Side-chain substitutions in a minibinder against a bacterial cupin

The target is a bacterial cupin type-1 domain-containing protein: MAKHDKCVIDPASSPVWEAPDGSRTVSPLIGPDECGANEMVTGLWILRPGHQSEPDIHPDAAEIYYVVSGEGKLLLDDEEYTVKEGMTVYIPQGVVHQTFNTGESDLGYYFIFAPPPGGPPRQEAESWNKIQ

The starting design is a 90-residue minibinder: GEPTVAEYFGQEGFTPEEDKALIKEVRKLLREAYEEVMAKPELGRAERQAELERKIKKINALIREFLKQNAGKPFDAEALRAFVLERMKQ

Here is the predicted structure of the unmutated complex.
């Protein structure tokens, strides 16, 4: 009996959504719909070279990034930080944040929200394109 | 070039000083929207998320509009702030 068969996830089998402008993708990996987890949501987020995320802020969740690939710039409020493969980032609730891909390859974050954010995921709320 | 906050809003040619001023004002506007939403104890988590996302999208759209209308002019953070706050009133 595979009691925990949804607990080990191969990203190759997970959906991938692309923003309408082609700048970035998200692949939800862990959460209520993926594996029944209610304590957090996680996924893989890719930002293409020369692009940036929108400035953002979360009311009820903290965020963690682990940088899986690439390099870039992260603004936390008005403070600028270089991020690169292997680094970990903590974004407290209420901190404005924005990421910029300053490199020549994809910048990848494994992200975690804890607890899960309210409302639908951004890729659904903003009608992103499912590409996997 | 490195991507910048001004480029996120569709504008090129900001000096580093202008981009820093834009960054500071964008952060201030978003933090104020956050504080306004968090000051509403009657909202549940989903309602807070939805209201804040709506405010952020409106603020970002207004910033983009202001920068487009003032393209080619030196950046004026006080003017941006006034433009956004006036149009955020209900």
């Amino acid at each position: 009996m595979a009691k925990h068969d949804k607990c080990v996830i191969d990203p190759a089998s997970s959906p991938v959504w692309e923003a309408p402008d082609g700048s970035r993708t998200v692949s939800p990996l862990i959460g209520p719909d993926e594996c029944g987890a209610n304590e957090m949501v996680t996924g893989l987020w890719i930002l293409r070279p020369g692009h940036q995320s929108e400035p953002d802020i979360h009311p009820d969740a903290a965020e963690i990034y682990y940088v899986v690939s690439g390099e870039g710039k992260l603004l936390l409020d008005d403070e600028e930080y270089t991020v690169k493969e292997g680094m970990t980032v903590y974004i407290p609730q209420g901190v404005v944040h924005q990421t910029f891909n300053t490199g020549e390859s994809d910048l990848g974050y494994y992200f975690i929200f804890a607890p899960p954010p309210g409302g639908p995921p951004r890729q659904e709320a903003e009608s992103w394109n499912k590409i996997q | 070039g490195e991507p910048t906050v001004a480029e996120y809003f569709g504008q090129e040619g900001f000096t580093p000083e202008e981009d820093k001023a834009l960054i500071k004002e964008v952060r201030k506007l978003l933090r104020e929207a956050y504080e306004e939403v968090m000051a509403k104890p009657e909202l549940g988590r989903a309602e807070r998320q939805a209201e804040l996302e709506r405010k952020i999208k409106k603020i970002n759209a207004l910033i983009r509009e202001f920068l487009k209308q003032n393209a080619g002019k030196p950046f004026d953070a006080e003017a941006l702030r006034a433009f956004v706050l006036e149009r955020m009133k209900q």

The site is mostly loops. Through its middle runs the target stretch from Gly50 to Asp60, where nonpolar Pro55, Ile57 and Pro59 sit among acidic Glu54, Asp56 and Asp60. Binder helix 1 lies by target Gln52 and Phe100, helix 2 reaches target Asp77 and Val96, and helix 3 meets the target loop around Gly118.

All the structures and binding effects we discuss are predictions from computer-modelled interfaces, not measurements. Substitutions are always in the binder, and each design is built on and compared with the best design so far.

1. We begin with Tyr34Phe + Arg45Thr + Gln49Met. Originally, Tyr34 hydrogen-bonds to target Gln93, Arg45 to the backbone of target Pro116, and Gln49 rests against target Pro59 and Gly118. Predicted affinity is lower. Both hydrogen bonds disappear while packing continues, so lost polar contacts may matter, though we cannot single out a substitution.

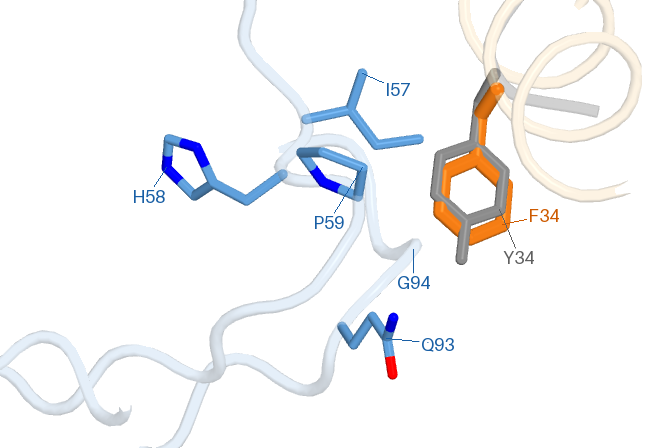
Tyr34Phe, with the old side chain gray, the new one orange, and target residues including Pro59 and Gln93 blue. The close-ups each come from a single predicted structure, whose polar contacts are dashed; the text follows the consensus of the predictions, so the two can differ.

2. Met38Ile changes a helix 2 residue lying against target Pro59. The prediction is essentially unchanged. Isoleucine reaches the same proline, suggesting that either nonpolar side chain serves, and Met38 stays.

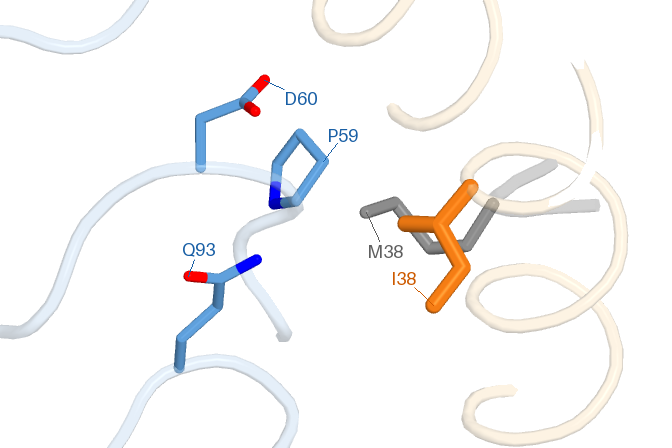
Met38Ile beside target Pro59, Asp60 and Gln93.

3. In Glu7Asp + Leu30Gln + Leu52Phe, the original glutamate grazes target Gln52, while the leucines cover target Pro55, Val96, Ile57 and Pro59. This design underperforms in silico. The replacements keep those partners, but binder Val26, Tyr34 and Gln49 lose contacts. A polar amide on a nonpolar patch, or phenylalanine's bulk, may disturb the fit.

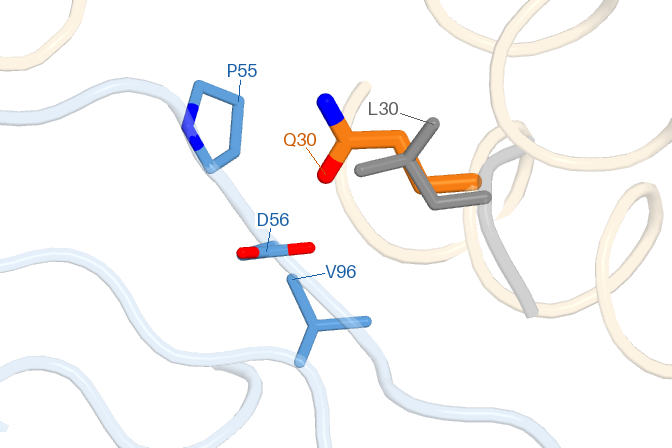
Leu30Gln with target Pro55, Asp56 and Val96.

4. Arg31Ala + Arg45Lys + Arg48Gln replaces arginines that bond, respectively, with target Asp77 and Gly94, with Pro116, and with Asp60. It comes out behind in the prediction. The salt bridges and backbone hydrogen bonds vanish and the binder shifts, suggesting that these arginines together help position it.

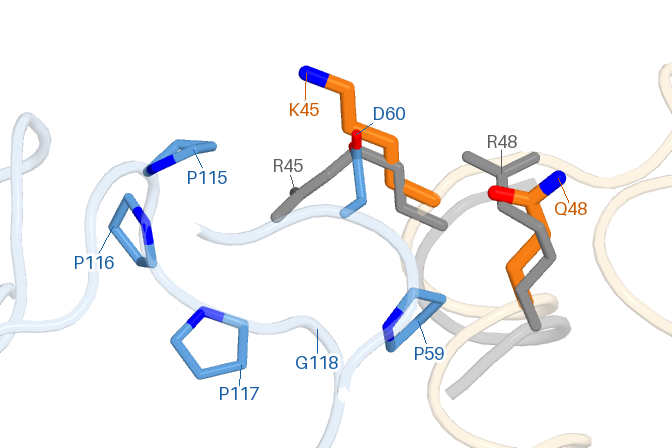
Arg45Lys + Arg48Gln near target Pro59, Asp60 and Pro116.

5. Arg48Pro alters a helix 3 residue that touches target Pro59 and pairs with target Asp60. Predicted affinity is far lower, and the binder cannot be placed reliably. Proline probably distorts the helix as well as removing the charge.

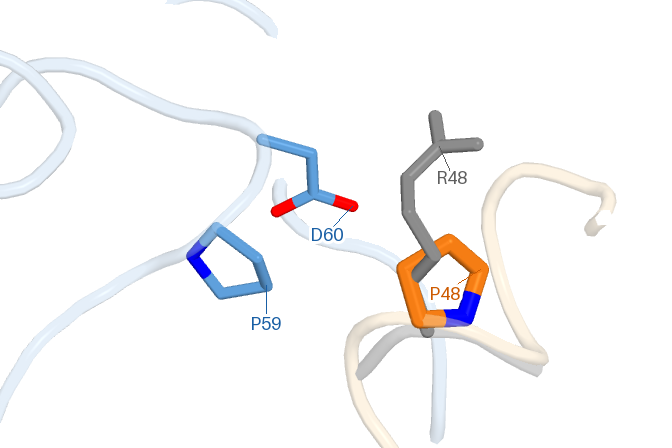
Arg48Pro with target Pro59 and Asp60.

6. Leu52Ile reshapes a side chain sitting on target Ile57 and Pro59. The design comes out about level in the prediction. Of those partners, isoleucine keeps only Pro59, so this position seems to have some slack. We retain leucine.

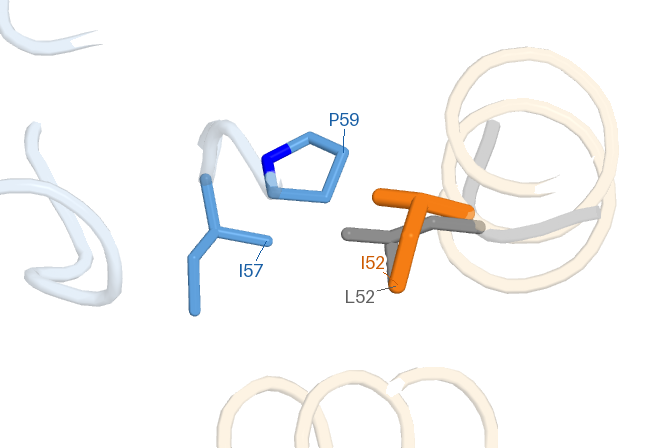
Leu52Ile beside target Ile57 and Pro59.

7. Asn60Arg changes a helix 3 residue that only brushes target Glu54 and Pro55. Predicted affinity is far higher. Arginine lies along target Glu54, hydrogen-bonds to the Pro55 backbone and forms a salt bridge with Asp56. Its reach and charge appear to suit this acidic stretch, despite target Arg122 nearby. This becomes the best design so far.

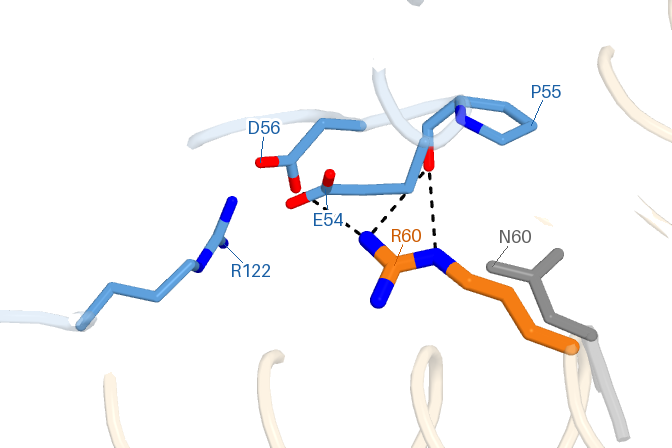
Asn60Arg among target Glu54, Pro55, Asp56 and Arg122.

8. Gln49Glu puts a charge where glutamine meets target Pro59 and Gly118. Predicted affinity hardly moves. Glutamate keeps both contacts, presumably because its shape is similar, and finds no charged partner. Gln49 stays.

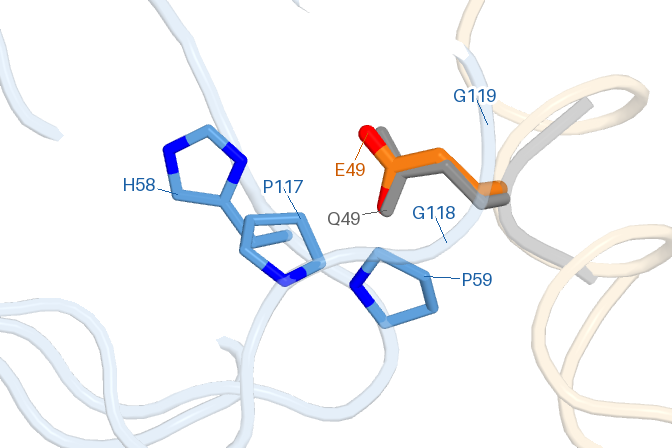
Gln49Glu near target Pro59 and Gly118.

9. Now consider Phe9Asn + Leu30Met + Arg48Gln. Phe9 touches target Pro55, Leu30 covers target Pro55 through Ile57 and Val96, and Arg48 pairs with target Asp60. The design falls far behind in the prediction, with no dependable bound arrangement. Disturbing nonpolar packing and a salt bridge together may be too much.

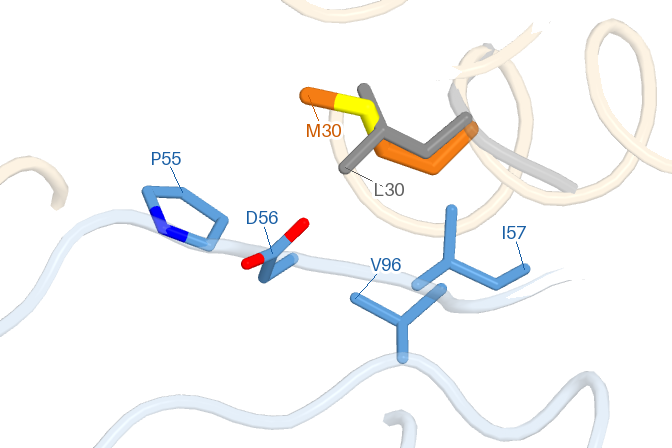
Leu30Met laid onto the earlier design's pose, with target Pro55, Ile57 and Val96.

10. Ile56Lys replaces a helix 3 residue resting on target Ile57. It performs about equally in silico. Lysine adds a salt bridge to target Asp56 and a hydrogen bond to the Ile57 backbone. Repulsion from target Arg122 and reduced packing by binder Leu30 may cancel those gains, and we keep isoleucine.

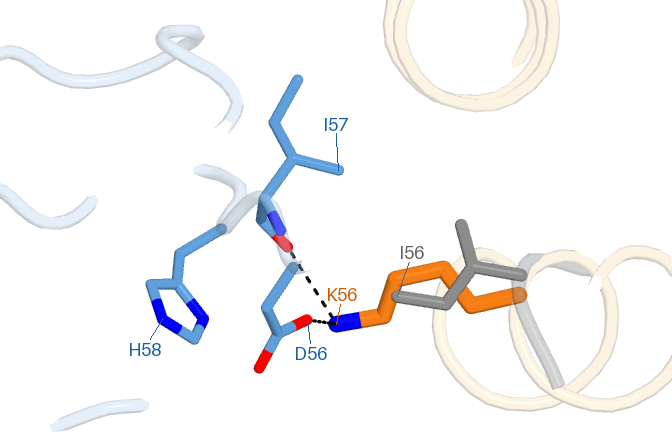
Ile56Lys with target Asp56, Ile57 and His58.

11. Leu30Ser + Leu52His + Lys57Arg changes the leucines covering target Pro55 through Pro59, plus a lysine paired with target Glu126. Predicted affinity is much lower, and the binder's placement becomes uncertain. Making both leucines polar seems a likelier cause than the charge-preserving swap, though they are not separated here.

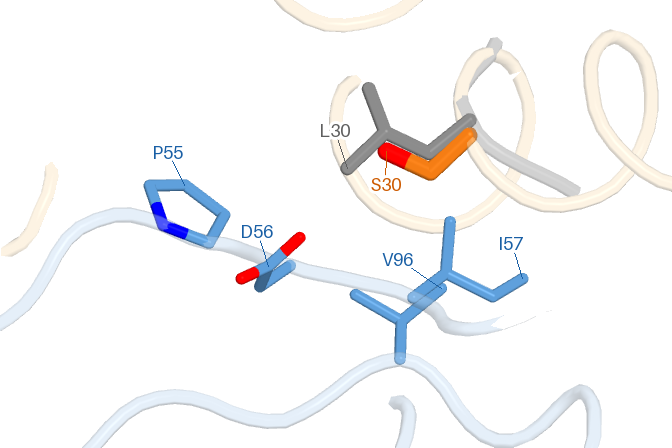
Leu30Ser superimposed on the earlier design's pose, with target Pro55, Ile57 and Val96.

12. In helix 1, Val5His replaces a valine nestled against target Phe100. The design underperforms in silico. Histidine leaves that ring, touching target Pro55 and hydrogen-bonding to Gln98 instead. The new bond apparently does not repay the lost hydrophobic contact.

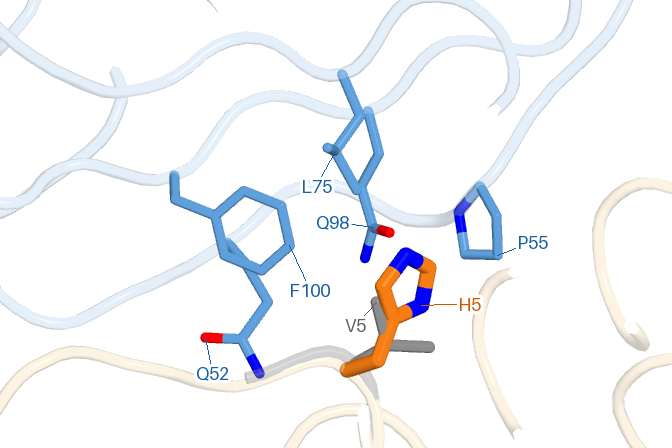
Val5His near target Pro55, Gln98 and Phe100.

13. Arg27Thr shortens a helix 2 residue that touches target Val96 and forms a salt bridge with target Asp77. It comes out ahead in the prediction. Threonine still touches both, while binder Arg31 takes over the bridge and binder Lys24 pairs with target Asp78. The smaller residue may give these neighbours room. We carry Thr27 forward alongside Arg60.

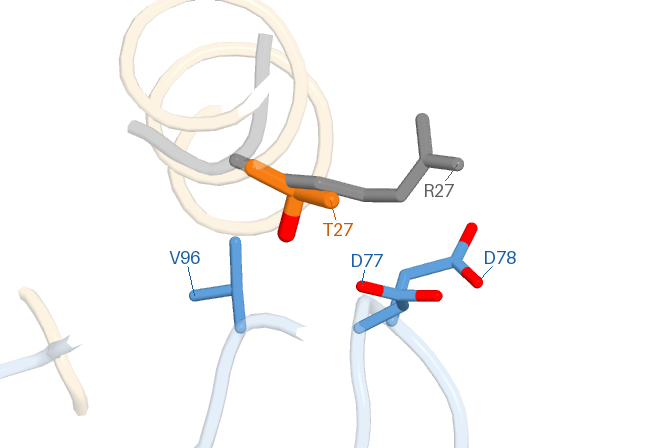
Arg27Thr with target Asp77, Asp78 and Val96.

14. Arg31Ile + Tyr34Phe + Arg48Leu replaces the polar partners of target Asp77, Gln93 and Asp60. Predicted affinity is lower. All three new side chains make packing contacts, and binder Arg45 now pairs with target Asp60, but this seemingly cannot replace the original salt bridges and hydrogen bond.

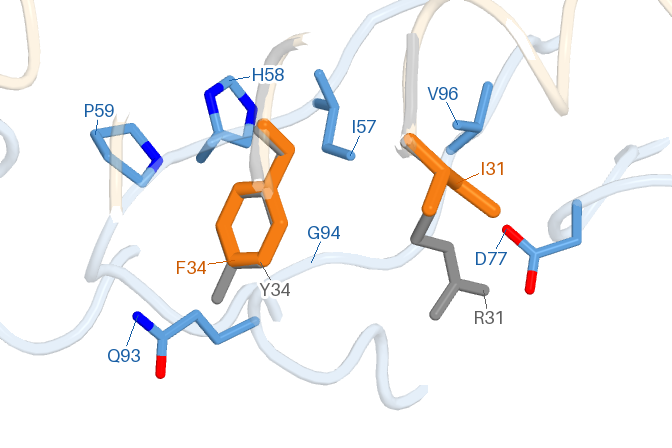
Arg31Ile + Tyr34Phe near target Asp77, Gln93 and Val96.

15. In Glu2Lys + Arg48Lys + Arg60Asn, the glutamate skims target Thr102, and the arginines pair with target Asp60 and Asp56. This design underperforms heavily in silico. Lys2 makes no lasting contact, and both salt bridges go. Given design 7, reverting Arg60 probably explains much of the drop.

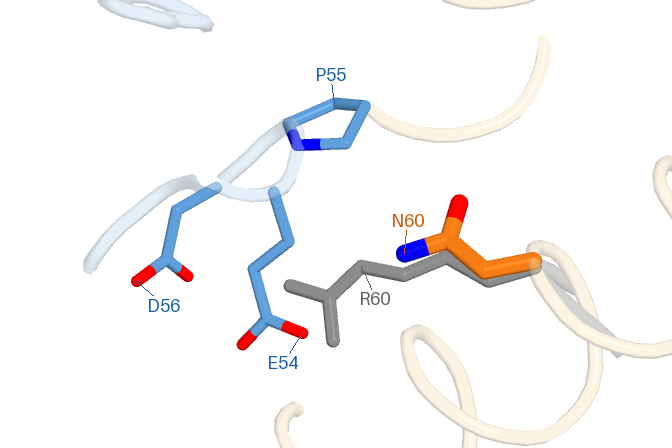
Arg60Asn beside target Glu54, Pro55 and Asp56.

16. Asp19Glu lengthens a helix 2 residue with no persistent target contact. Predicted affinity is about the same. Glutamate also stays clear of the target, which likely explains the result, and this design is set aside.

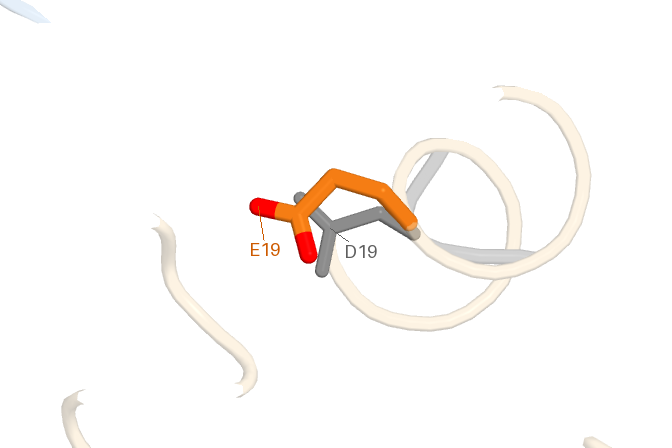
Asp19Glu, with no target residue close enough to draw.

17. Tyr34Leu removes a ring that spans target Ile57 through Pro59 and Gly94 and hydrogen-bonds to Gln93. The design roughly ties in the prediction. Leucine holds just target Ile57 and Pro59, suggesting that this packing matters more than the hydrogen bond. Tyr34 stays.

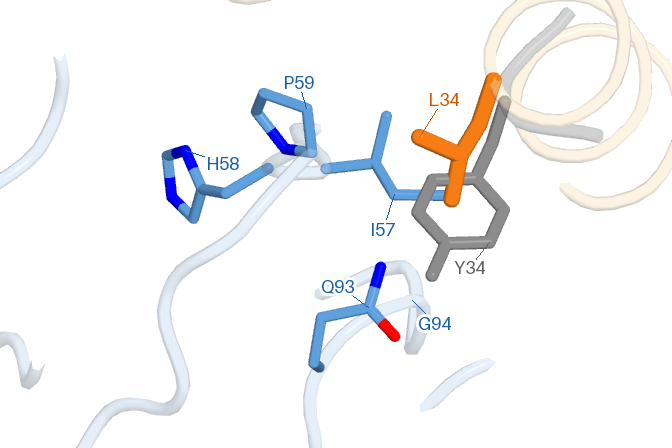
Tyr34Leu with target Ile57, Pro59 and Gln93.

18. Tyr34Ser puts a small polar residue against that same target patch. It comes out behind in the prediction. Serine reaches only target Ile57. Taken with leucine, this suggests that the position needs enough nonpolar bulk to cover target Pro59 too.

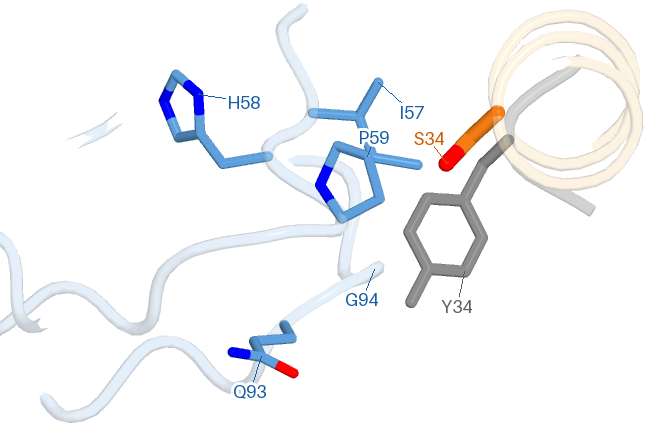
Tyr34Ser with target Ile57, Pro59 and Gln93.

19. In Glu7Ser + Asp19Glu + Gln49Tyr, Glu7 grazes target Gln52, Asp19 has no stable partner, and Gln49 meets target Pro59 and Gly118. The design outperforms the best design so far in silico. Ser7 hydrogen-bonds to target Gln52, while Tyr49 lies across target Pro117 through Gly119 and hydrogen-bonds to the Pro120 backbone. Either or both may be responsible, since Asp19Glu alone changes little. All three are kept.

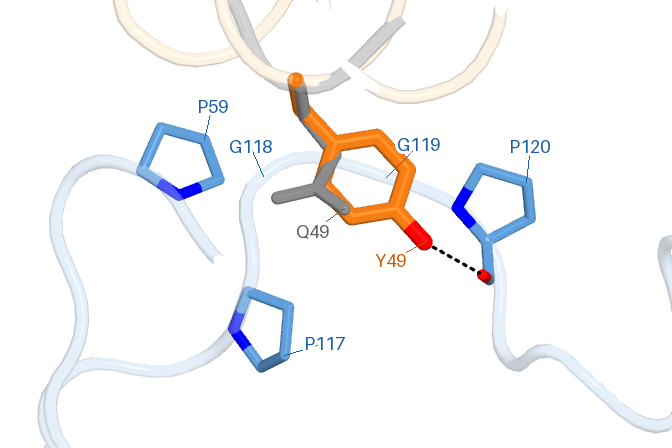
Gln49Tyr beside target Pro117, Gly118, Gly119 and Pro120.

The best design overall carries Glu7Ser + Asp19Glu + Arg27Thr + Gln49Tyr + Asn60Arg. Its interface is modelled with confidence, and its predicted affinity is far higher than that of the starting design.

Its sequence is: GEPTVASYFGQEGFTPEEEKALIKEVTKLLREAYEEVMAKPELGRAERYAELERKIKKIRALIREFLKQNAGKPFDAEALRAFVLERMKQ

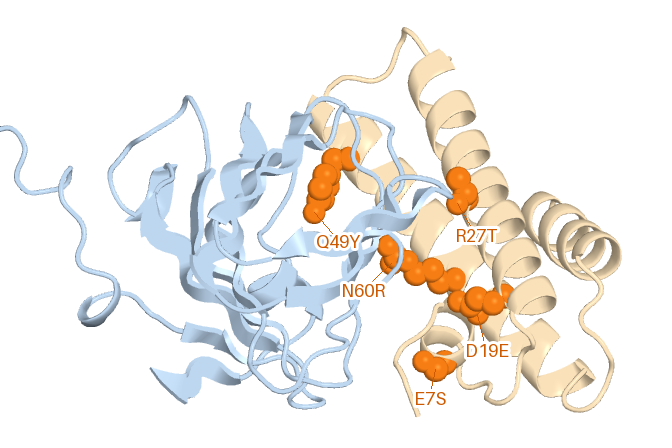
The final complex, with the target pale blue, the binder pale orange, and side chains that differ from the start as orange spheres.

So what does this target want? Most clearly, the predictions favor arginine at binder position 60, long enough to reach target Asp56 and the neighbouring backbone. They also favor compact threonine at 27, with basic neighbours facing target Asp77 and Asp78. Serine at 7 and tyrosine at 49 add hydrogen bonds on either side of the central stretch, though their support comes only in combination.

The predictions favor nonpolar cover for target Phe100, Pro55, Ile57 and Pro59. On the binder, that means valine at 5, leucine at 30, tyrosine or leucine at 34, and leucine or isoleucine at 52.

They argue against histidine at 5, serine at 34 and proline at 48. Binder Leu30 and Arg48 look worth keeping, since every design that replaces either falls behind in the prediction, although mostly with other substitutions present. An added salt bridge is no guarantee either: lysine at binder position 56 makes one and brings no predicted gain.